# Binding a strand edge and its neighbouring helices on a DUF5667 protein

The binder covers an exposed strand edge, a largely hydrophobic sheet face and flanking helices rich in charged residues. This surface belongs to a bacterial DUF5667 domain-containing protein, and the binder is an 87-residue miniprotein.

Target sequence: MFKRLFAILALFIGTNAVLAEDIHFDNEVYTLKYSALAPQTSGYGNEYFKKYENVSNWTKMVGIYYYPNEKDPIKYAQDFDKTVENTDNSVLLKFIQNKKYDKAAISFLVNGCENAKKYFEYDIYKFEKHPDKGMMVLKYAVKHYFANDSEIKSIAEKIKENNDKCLETIISSPIPPIVEKDIQLKE

Starting binder: GYIVIAGIKDENLPPDVALLMNKMSEVLSPKTYKELLKAISIVGESDNLLEFINAVNEAYDKGGEEAALRVIREWYRIYKRLKRARQ

Structure prediction before any mutation:
């Protein structure tokens, strides 16, 4: 009696945990693979990746970050915009707001290099109030490795074609709630 | 919908910007490269970003970093002034 009841409860709990750990963004599915307290913000962070990717090796990711002590997401976004302007290798693409002026998003292009592999990273951050207290941030990032000018042109055309759609999706979509699980870097 | 506060016009995004960034990241000092990226953002709000990109490439090819920097600073000054005048 105990063993059968125990097995049913364990299966049910496991099923719910798996379902709660996926999100959909822009017609793609992302899996929660990093979740931890962020001592510097007194908040929490969740990072979602493609099924066969991870925190150390990814091409697309969605990050969700809670800042319980940030009162003004628009001012935070304005300060973040100045950070992008002053960071080496970054070009601001767009700074936008929704029609109510209570949410902001910033897209930018990063030129980087990892292990002798050159890449462009397309980043979007959205900043909005948390329903109760503080600020929520959504990050969308796509990393594109390249070896030649033809590949750069292809990457750039994809970014050009999709930037408006990505900005529209991010500014209009609700930010998923934080999942408070301790999931740290794994291999 | 959304409201654009700042940034590069959609038609200026970004085959030529990305090519310029890759080329110049390899040949400009970090300071000059940073100045280039700031100018791209300002000039990119106008219809003239492609002309700017071509001018930077031509100046670099003829006179190296020093010539490129003069073009970068001249265009930044002009377009920053134009942006202030609209306000």
């Amino acid at each position: 009696m105990f063993k059968r009841l125990f097995a049913i409860l364990a299966l049910f709990i496991g099923t719910n945990a798996v379902l709660a750990e996926d999100i959909h963004f822009d017609n793609e599915v992302y899996t929660l693979k990093y979740s931890a307290l962020a001592p510097q913000t007194s908040g929490y962070g969740n990072e979602y990746f493609k099924k066969y990717e991870n925190v150390s090796n990814w091409t697309k990711m969605v990050g969700i970050y809670y800042y319980p002590n940030e009162k003004d997401p628009i001012k935070y976004a304005q300060d973040f915009d100045k950070t992008v302007e002053n960071t080496d290798n970054s070009v601001l693409l767009k700074f936008i707001q929704n029609k109510k002026y209570d949410k902001a998003a910033i897209s930018f292009l990063v030129n980087g290099c990892e292990n002798a592999k050159k890449y462009f990273e397309y980043d979007i951050y959205k900043f909005e109030k948390h329903p109760d207290k503080g600020m929520m941030v959504l990050k969308y990032a796509v990393k594109h490795y390249f070896a030649n000018d033809s590949e750069i042109k292809s990457i750039a055309e994809k970014i050009k074609e999709n930037n408006d759609k990505c900005l529209e999706t991010i500014i209009s979509s609700p930010i998923p709630p934080i999942v408070e699980k301790d999931i740290q870097l794994k291999e | 919908g959304y409201i654009v506060i700042a940034g590069i016009k959609d038609e200026n995004l970004p085959p030529d910007v990305a090519l310029l960034m890759n080329k110049m990241s390899e040949v400009l000092s970090p300071k000059t490269y940073k100045e280039l990226l700031k100018a791209i953002s300002i000039v990119g709000e106008s219809d003239n970003l492609l002309e700017f990109i071509n001018a930077v490439n031509e100046a670099y090819d003829k006179g190296g970093e020093e010539a490129a920097l003069r073009v970068i600073r001249e265009w930044y000054r002009i377009y920053k002034r134009l942006k202030r005048a609209r306000q």

All structures and binding outcomes here are computed, and none has been measured. Each candidate is made from and compared with the baseline, the best design so far. Edits always refer to binder residues.

## The first helix and the strand beside it

Problem: Binder Asp10 forms a salt bridge with target Lys94 but lies near the like-charged Asp164. Binder Glu11 grazes target Lys160, and binder Met21 rests on target Val91, Leu109 and Phe120. Is the Asp10Ser/Glu11Lys/Met21Arg candidate predicted to be the better binder?

Solution: No, it is predicted to be far worse, with no reliable bound structure. Placing arginine's charge in a hydrophobic patch is a plausible cause, though the other edits may contribute.

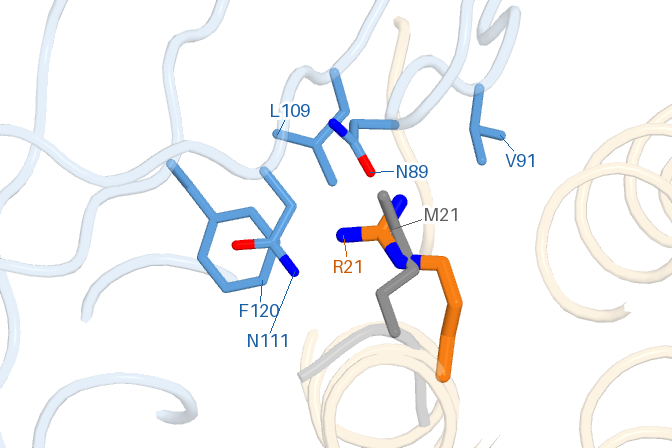
Met21Arg is overlaid on the baseline pose, with the old side chain gray, the new one orange and target residues, including Val91, Leu109 and Phe120, blue. In every panel, a dashed line is a polar contact in that particular model; the text goes by what most predictions agree on, which may be fewer bonds.

Problem: Asn22, in the binder's first helix, hydrogen-bonds to target Lys118 and touches Phe146 and Ile152. Good or bad for binding: Asn22Leu?

Solution: Bad, by a large predicted margin, and no convincing complex emerges. Leucine is similar in size but lacks the amide, which suggests that the hydrogen bond matters.

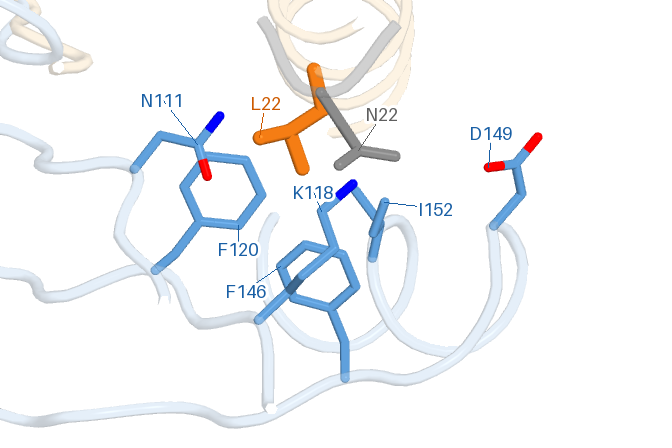
Asn22Leu is overlaid on the baseline pose beside target Lys118, Phe146 and Ile152.

Problem: Binder Tyr2 lies against target Ile96, Leu167 and Glu168 and hydrogen-bonds to Asp164. Binder Ala6 pairs its backbone with target Phe95, while binder Met21 covers the hydrophobic patch. Is Tyr2Met/Ala6Trp/Met21Ile affinity-enhancing, affinity-reducing or affinity-neutral?

Solution: Strongly affinity-reducing, in the prediction. The binder's placement is uncertain, so the lost tyrosine, the bulky tryptophan and the branched isoleucine all remain suspects.

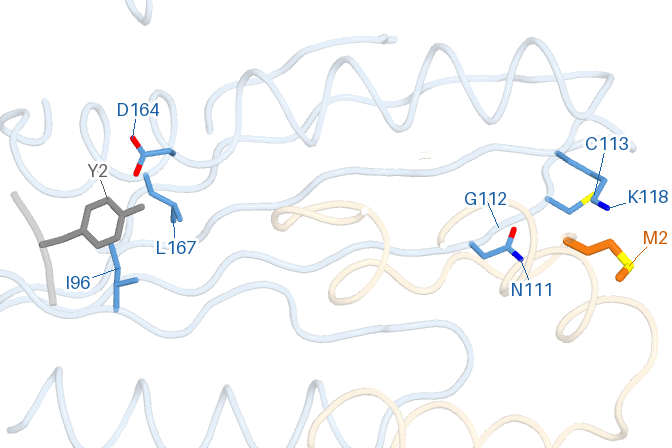
Tyr2Met is overlaid on the baseline pose, with target residues including Ile96, Asp164 and Leu167.

## The second helix

Problem: Ser41, in the binder's second helix, only brushes target Val91 and Leu92. What is the binding verdict on Ser41Arg?

Solution: Favorable: binding is predicted to be stronger, and this candidate becomes the baseline. Arg41 forms a salt bridge with target Asp81 and leans on Glu85 and Leu92. Its length probably helps it reach surface that serine cannot.

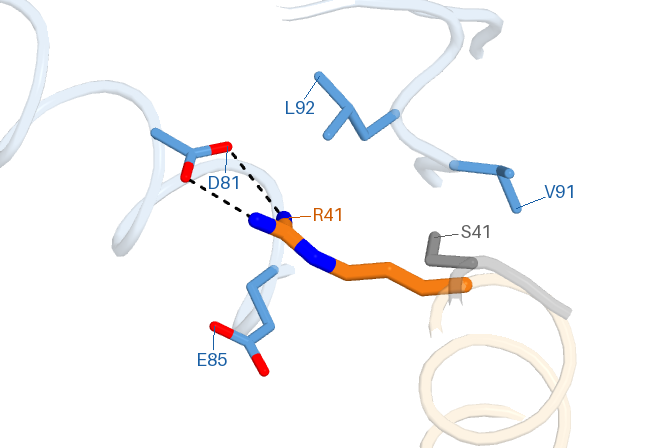
Ser41Arg is shown with target Asp81, Glu85, Val91 and Leu92.

## Around the target's sheet

Problem: The binder's Gly1 and Ala6 make backbone hydrogen bonds to target Glu168 and Phe95, respectively, and its Ser25 sits by target Asn111, a hydrogen-bond partner in the starting design. Does Gly1His/Ala6Tyr/Ser25His reduce the binder's affinity for the target?

Solution: Yes, predicted affinity falls sharply, and no dependable binding arrangement is found. Three small residues gain rings, so crowding is plausible, but no single edit can be blamed.

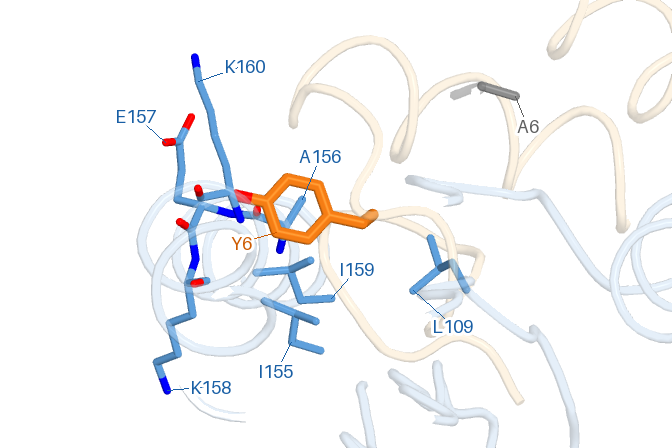
Ala6Tyr is overlaid on the baseline pose, with target residues including Leu109, Ala156 and Ile159.

Problem: Glu26, in the binder's first helix, forms a salt bridge with target Lys118. Is the Glu26Arg candidate predicted to bind better?

Solution: No, it is predicted to be much worse, without a trustworthy bound structure. Reversing the charge probably turns attraction to Lys118 into repulsion.

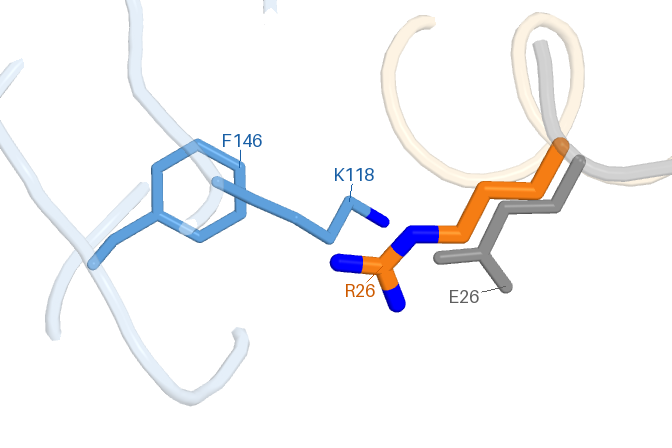
Glu26Arg is overlaid on the baseline pose beside target Lys118 and Phe146.

Problem: Val4, on the binder's strand, skims target Phe95 and Ile96. Leu37, on its second helix, sits against target Asn89, Ser90 and Val91. Good or bad for binding: Val4Ile/Leu37Val?

Solution: Bad, with a steep predicted loss and no well-defined complex. Valine is shorter than leucine and less suited to a helix, which may weaken packing at position 37, although Val4Ile cannot be cleared.

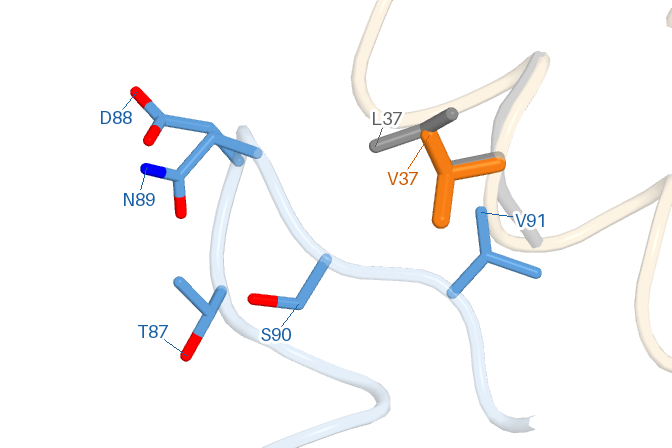
Leu37Val is overlaid on the baseline pose beside target Asn89, Ser90 and Val91.

Problem: Binder Ile3 pairs its backbone with target Gln97 and touches Lys99 and Tyr101. Binder Pro30, in the second helix, has no lasting target contact. Is Ile3Phe/Pro30His affinity-enhancing, affinity-reducing or affinity-neutral?

Solution: Affinity-reducing, by a wide computed margin, and the binder cannot be placed reliably. Phenylalanine may fit poorly at the strand edge, or losing the proline may disturb the binder's own fold.

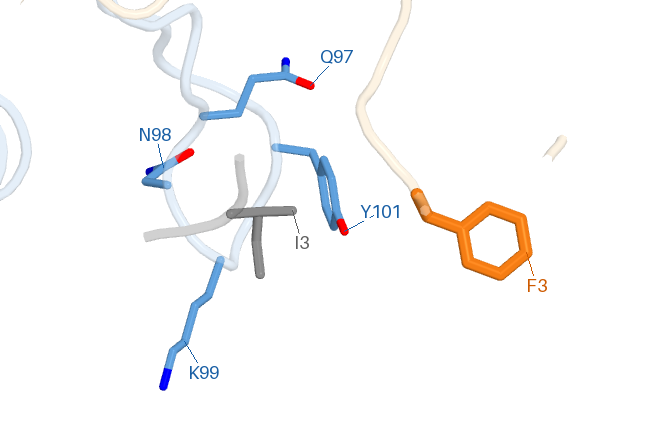
Ile3Phe is overlaid on the baseline pose beside target Gln97, Lys99 and Tyr101.

Problem: Binder Ile8 shares a backbone hydrogen bond with target Leu93, binder Ala18 touches target Phe120, and binder Arg41 pairs with target Asp81. What is the binding verdict on Ile8Val/Ala18Tyr/Arg41Asn?

Solution: Indifferent: no real change is predicted, so the baseline stays. Val8 keeps the backbone bond, and Tyr18 adds contacts with target Leu109, Ile152, Ala156 and Ile159. Asn41 trades the salt bridge for hydrogen bonds to the target backbone at Glu85 and Leu92. Gains and losses may cancel.

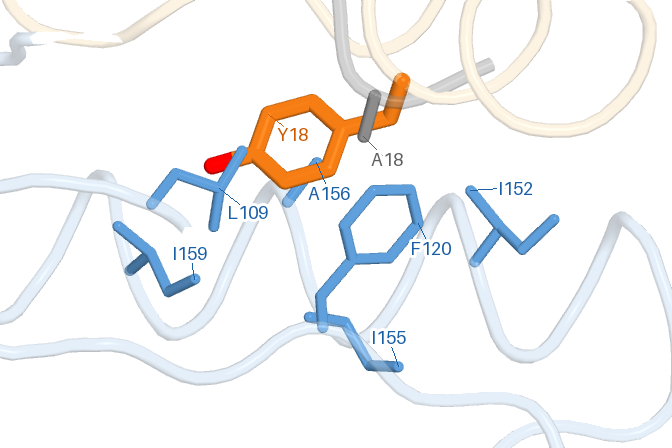
Ala18Tyr is shown with target Leu109, Phe120, Ile152, Ala156 and Ile159.

Problem: In this baseline, binder Tyr2 hydrogen-bonds to target Lys94 and Asp164 and nestles among Ile96, Leu167, Glu168 and Ile171. Does Tyr2Leu reduce the binder's affinity?

Solution: Yes, it greatly reduces predicted affinity, leaving no credible bound arrangement. Leucine has neither ring nor hydroxyl, so hydrophobicity alone seems insufficient here.

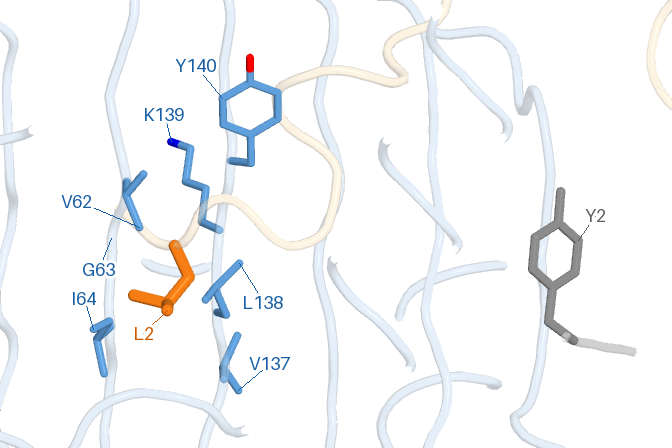
Tyr2Leu is overlaid on the baseline pose, with target residues including Val62, Ile64 and Tyr140.

Problem: Binder Met21 now spans target Val91, Leu109, Asn111 and Phe120. Is the Met21Val candidate predicted to be the better binder?

Solution: No, it is predicted to be worse. Val21 still touches Asn111 and Phe120 but loses Val91 and Leu109, probably because it is too short to cross the patch.

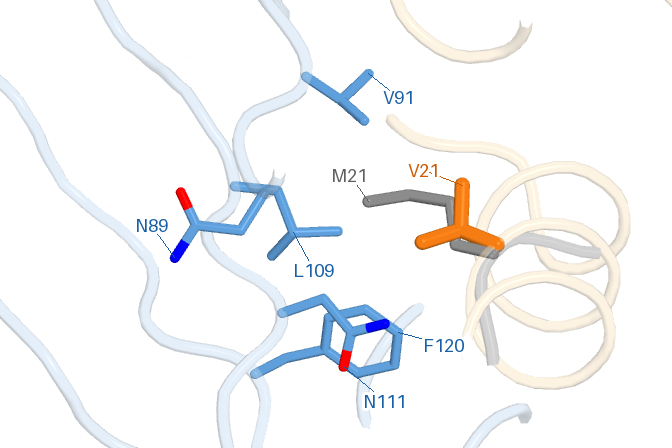
Met21Val is shown with target Val91, Leu109, Asn111 and Phe120.

## Where the first helix meets the target's helix

Problem: Binder Leu13 touches target Leu93 and Lys160, while binder Pro15 lies against target Lys153, Ala156 and Glu157. Good or bad for binding: Leu13Gln/Pro15Val?

Solution: Good, according to the prediction, and both edits enter the baseline. Gln13 makes no persistent target contact, and Val15 touches only Lys153 and Ala156, so the local contacts do not explain the gain. Replacing proline, which cannot donate a backbone hydrogen bond, may steady the helix, but neither edit is tested alone.

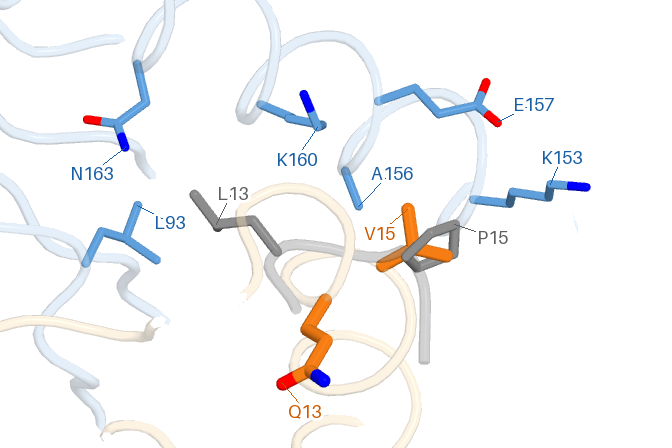
Leu13Gln/Pro15Val is shown with target Leu93, Lys153, Ala156, Glu157 and Lys160.

Problem: Binder Glu11 now forms a salt bridge with target Lys94 while lying near the acidic Asp164. Binder Gln13 has no regular target partner, and binder Pro14 touches target Lys160. Is Glu11Met/Gln13Leu/Pro14Leu affinity-enhancing, affinity-reducing or affinity-neutral?

Solution: Affinity-enhancing, as modelled, and this candidate becomes the baseline. Met11 settles against target Leu93, Lys160 and Asn163, and Leu14 against Ala156, Ile159 and Lys160, while Leu13 finds no steady partner. Added hydrophobic packing, less charge repulsion and the removal of another proline may all help.

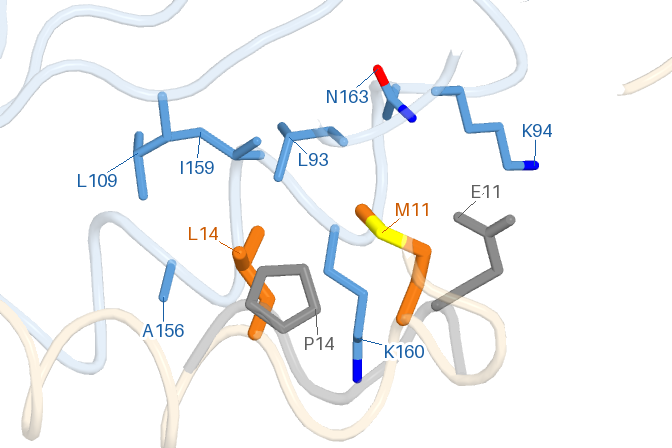
Glu11Met/Pro14Leu is shown with target Leu93, Ala156, Ile159, Lys160 and Asn163.

## The sheet face and strand edge

Problem: Ser25, in the binder's first helix, now makes only glancing contact with target Asn111 and Lys118. What is the binding verdict on Ser25Thr?

Solution: Indifferent: predicted binding is about the same, and the edit is not kept. Thr25 just brushes Asn111, so its extra methyl group appears to add little.

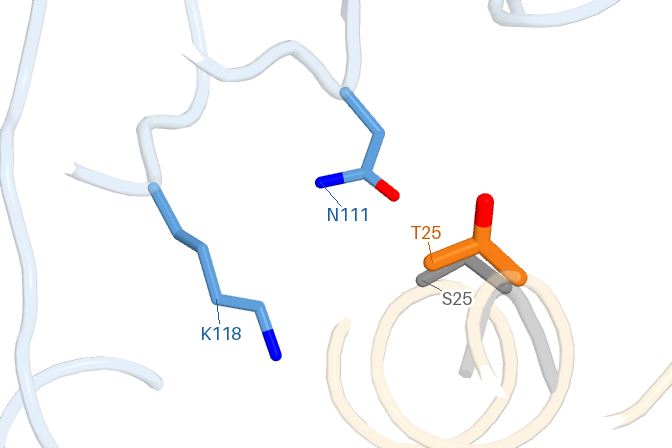
Ser25Thr is shown with target Asn111 and Lys118.

Problem: Val4, on the binder's strand, lightly touches target Lys94, Phe95 and Ile96. Does Val4Met reduce the binder's affinity?

Solution: No, it leaves predicted affinity about as it is, and the baseline stands. Met4 rests on target Lys94, while binder Tyr2 loses contact with target Leu167. These small changes may offset each other.

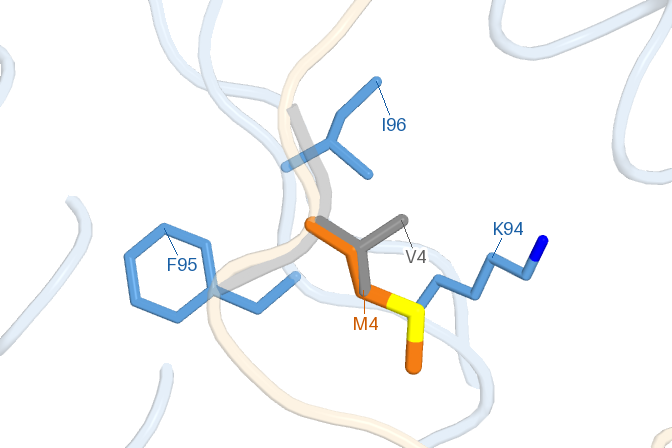
Val4Met is shown with target Lys94, Phe95 and Ile96.

## The whole interface

The best design carries Glu11Met/Pro14Leu/Pro15Val/Ser41Arg, with position 13 back at leucine. It is predicted to bind far better than the starting design, through a confidently modelled interface.

Final binder: GYIVIAGIKDMNLLVDVALLMNKMSEVLSPKTYKELLKAIRIVGESDNLLEFINAVNEAYDKGGEEAALRVIREWYRIYKRLKRARQ

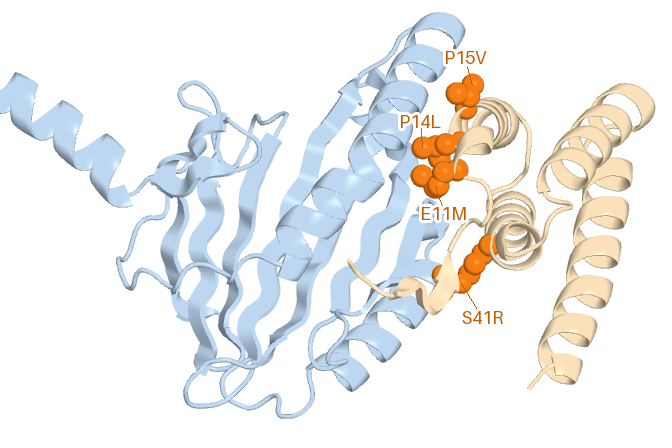
The final complex shows the target in pale blue, the binder in pale orange and the side chains that differ from the start as orange spheres.

The predictions favor a binder whose backbone, at positions 3, 5, 6 and 8, pairs with target Gln97, Phe95 and Leu93, with a tyrosine at position 2 supplying both packing and hydrogen bonding. Along the first helix, they favor hydrophobic, non-proline residues at 11, 14 and 15, though these are judged only in combination. They also favor a long, uncharged Met21 spanning target Val91 and Phe120, and the binder's Asn22 and Glu26 as partners for target Lys118. On the second helix, arginine at 41, facing target Asp81, is preferred to serine.

The clearest things to avoid are leucine at binder position 2 or 22, a positive charge at 26 and a shortened side chain at 21. Large rings at 3 or 6 and valine at 37 also call for caution, although their predicted losses come only alongside other edits.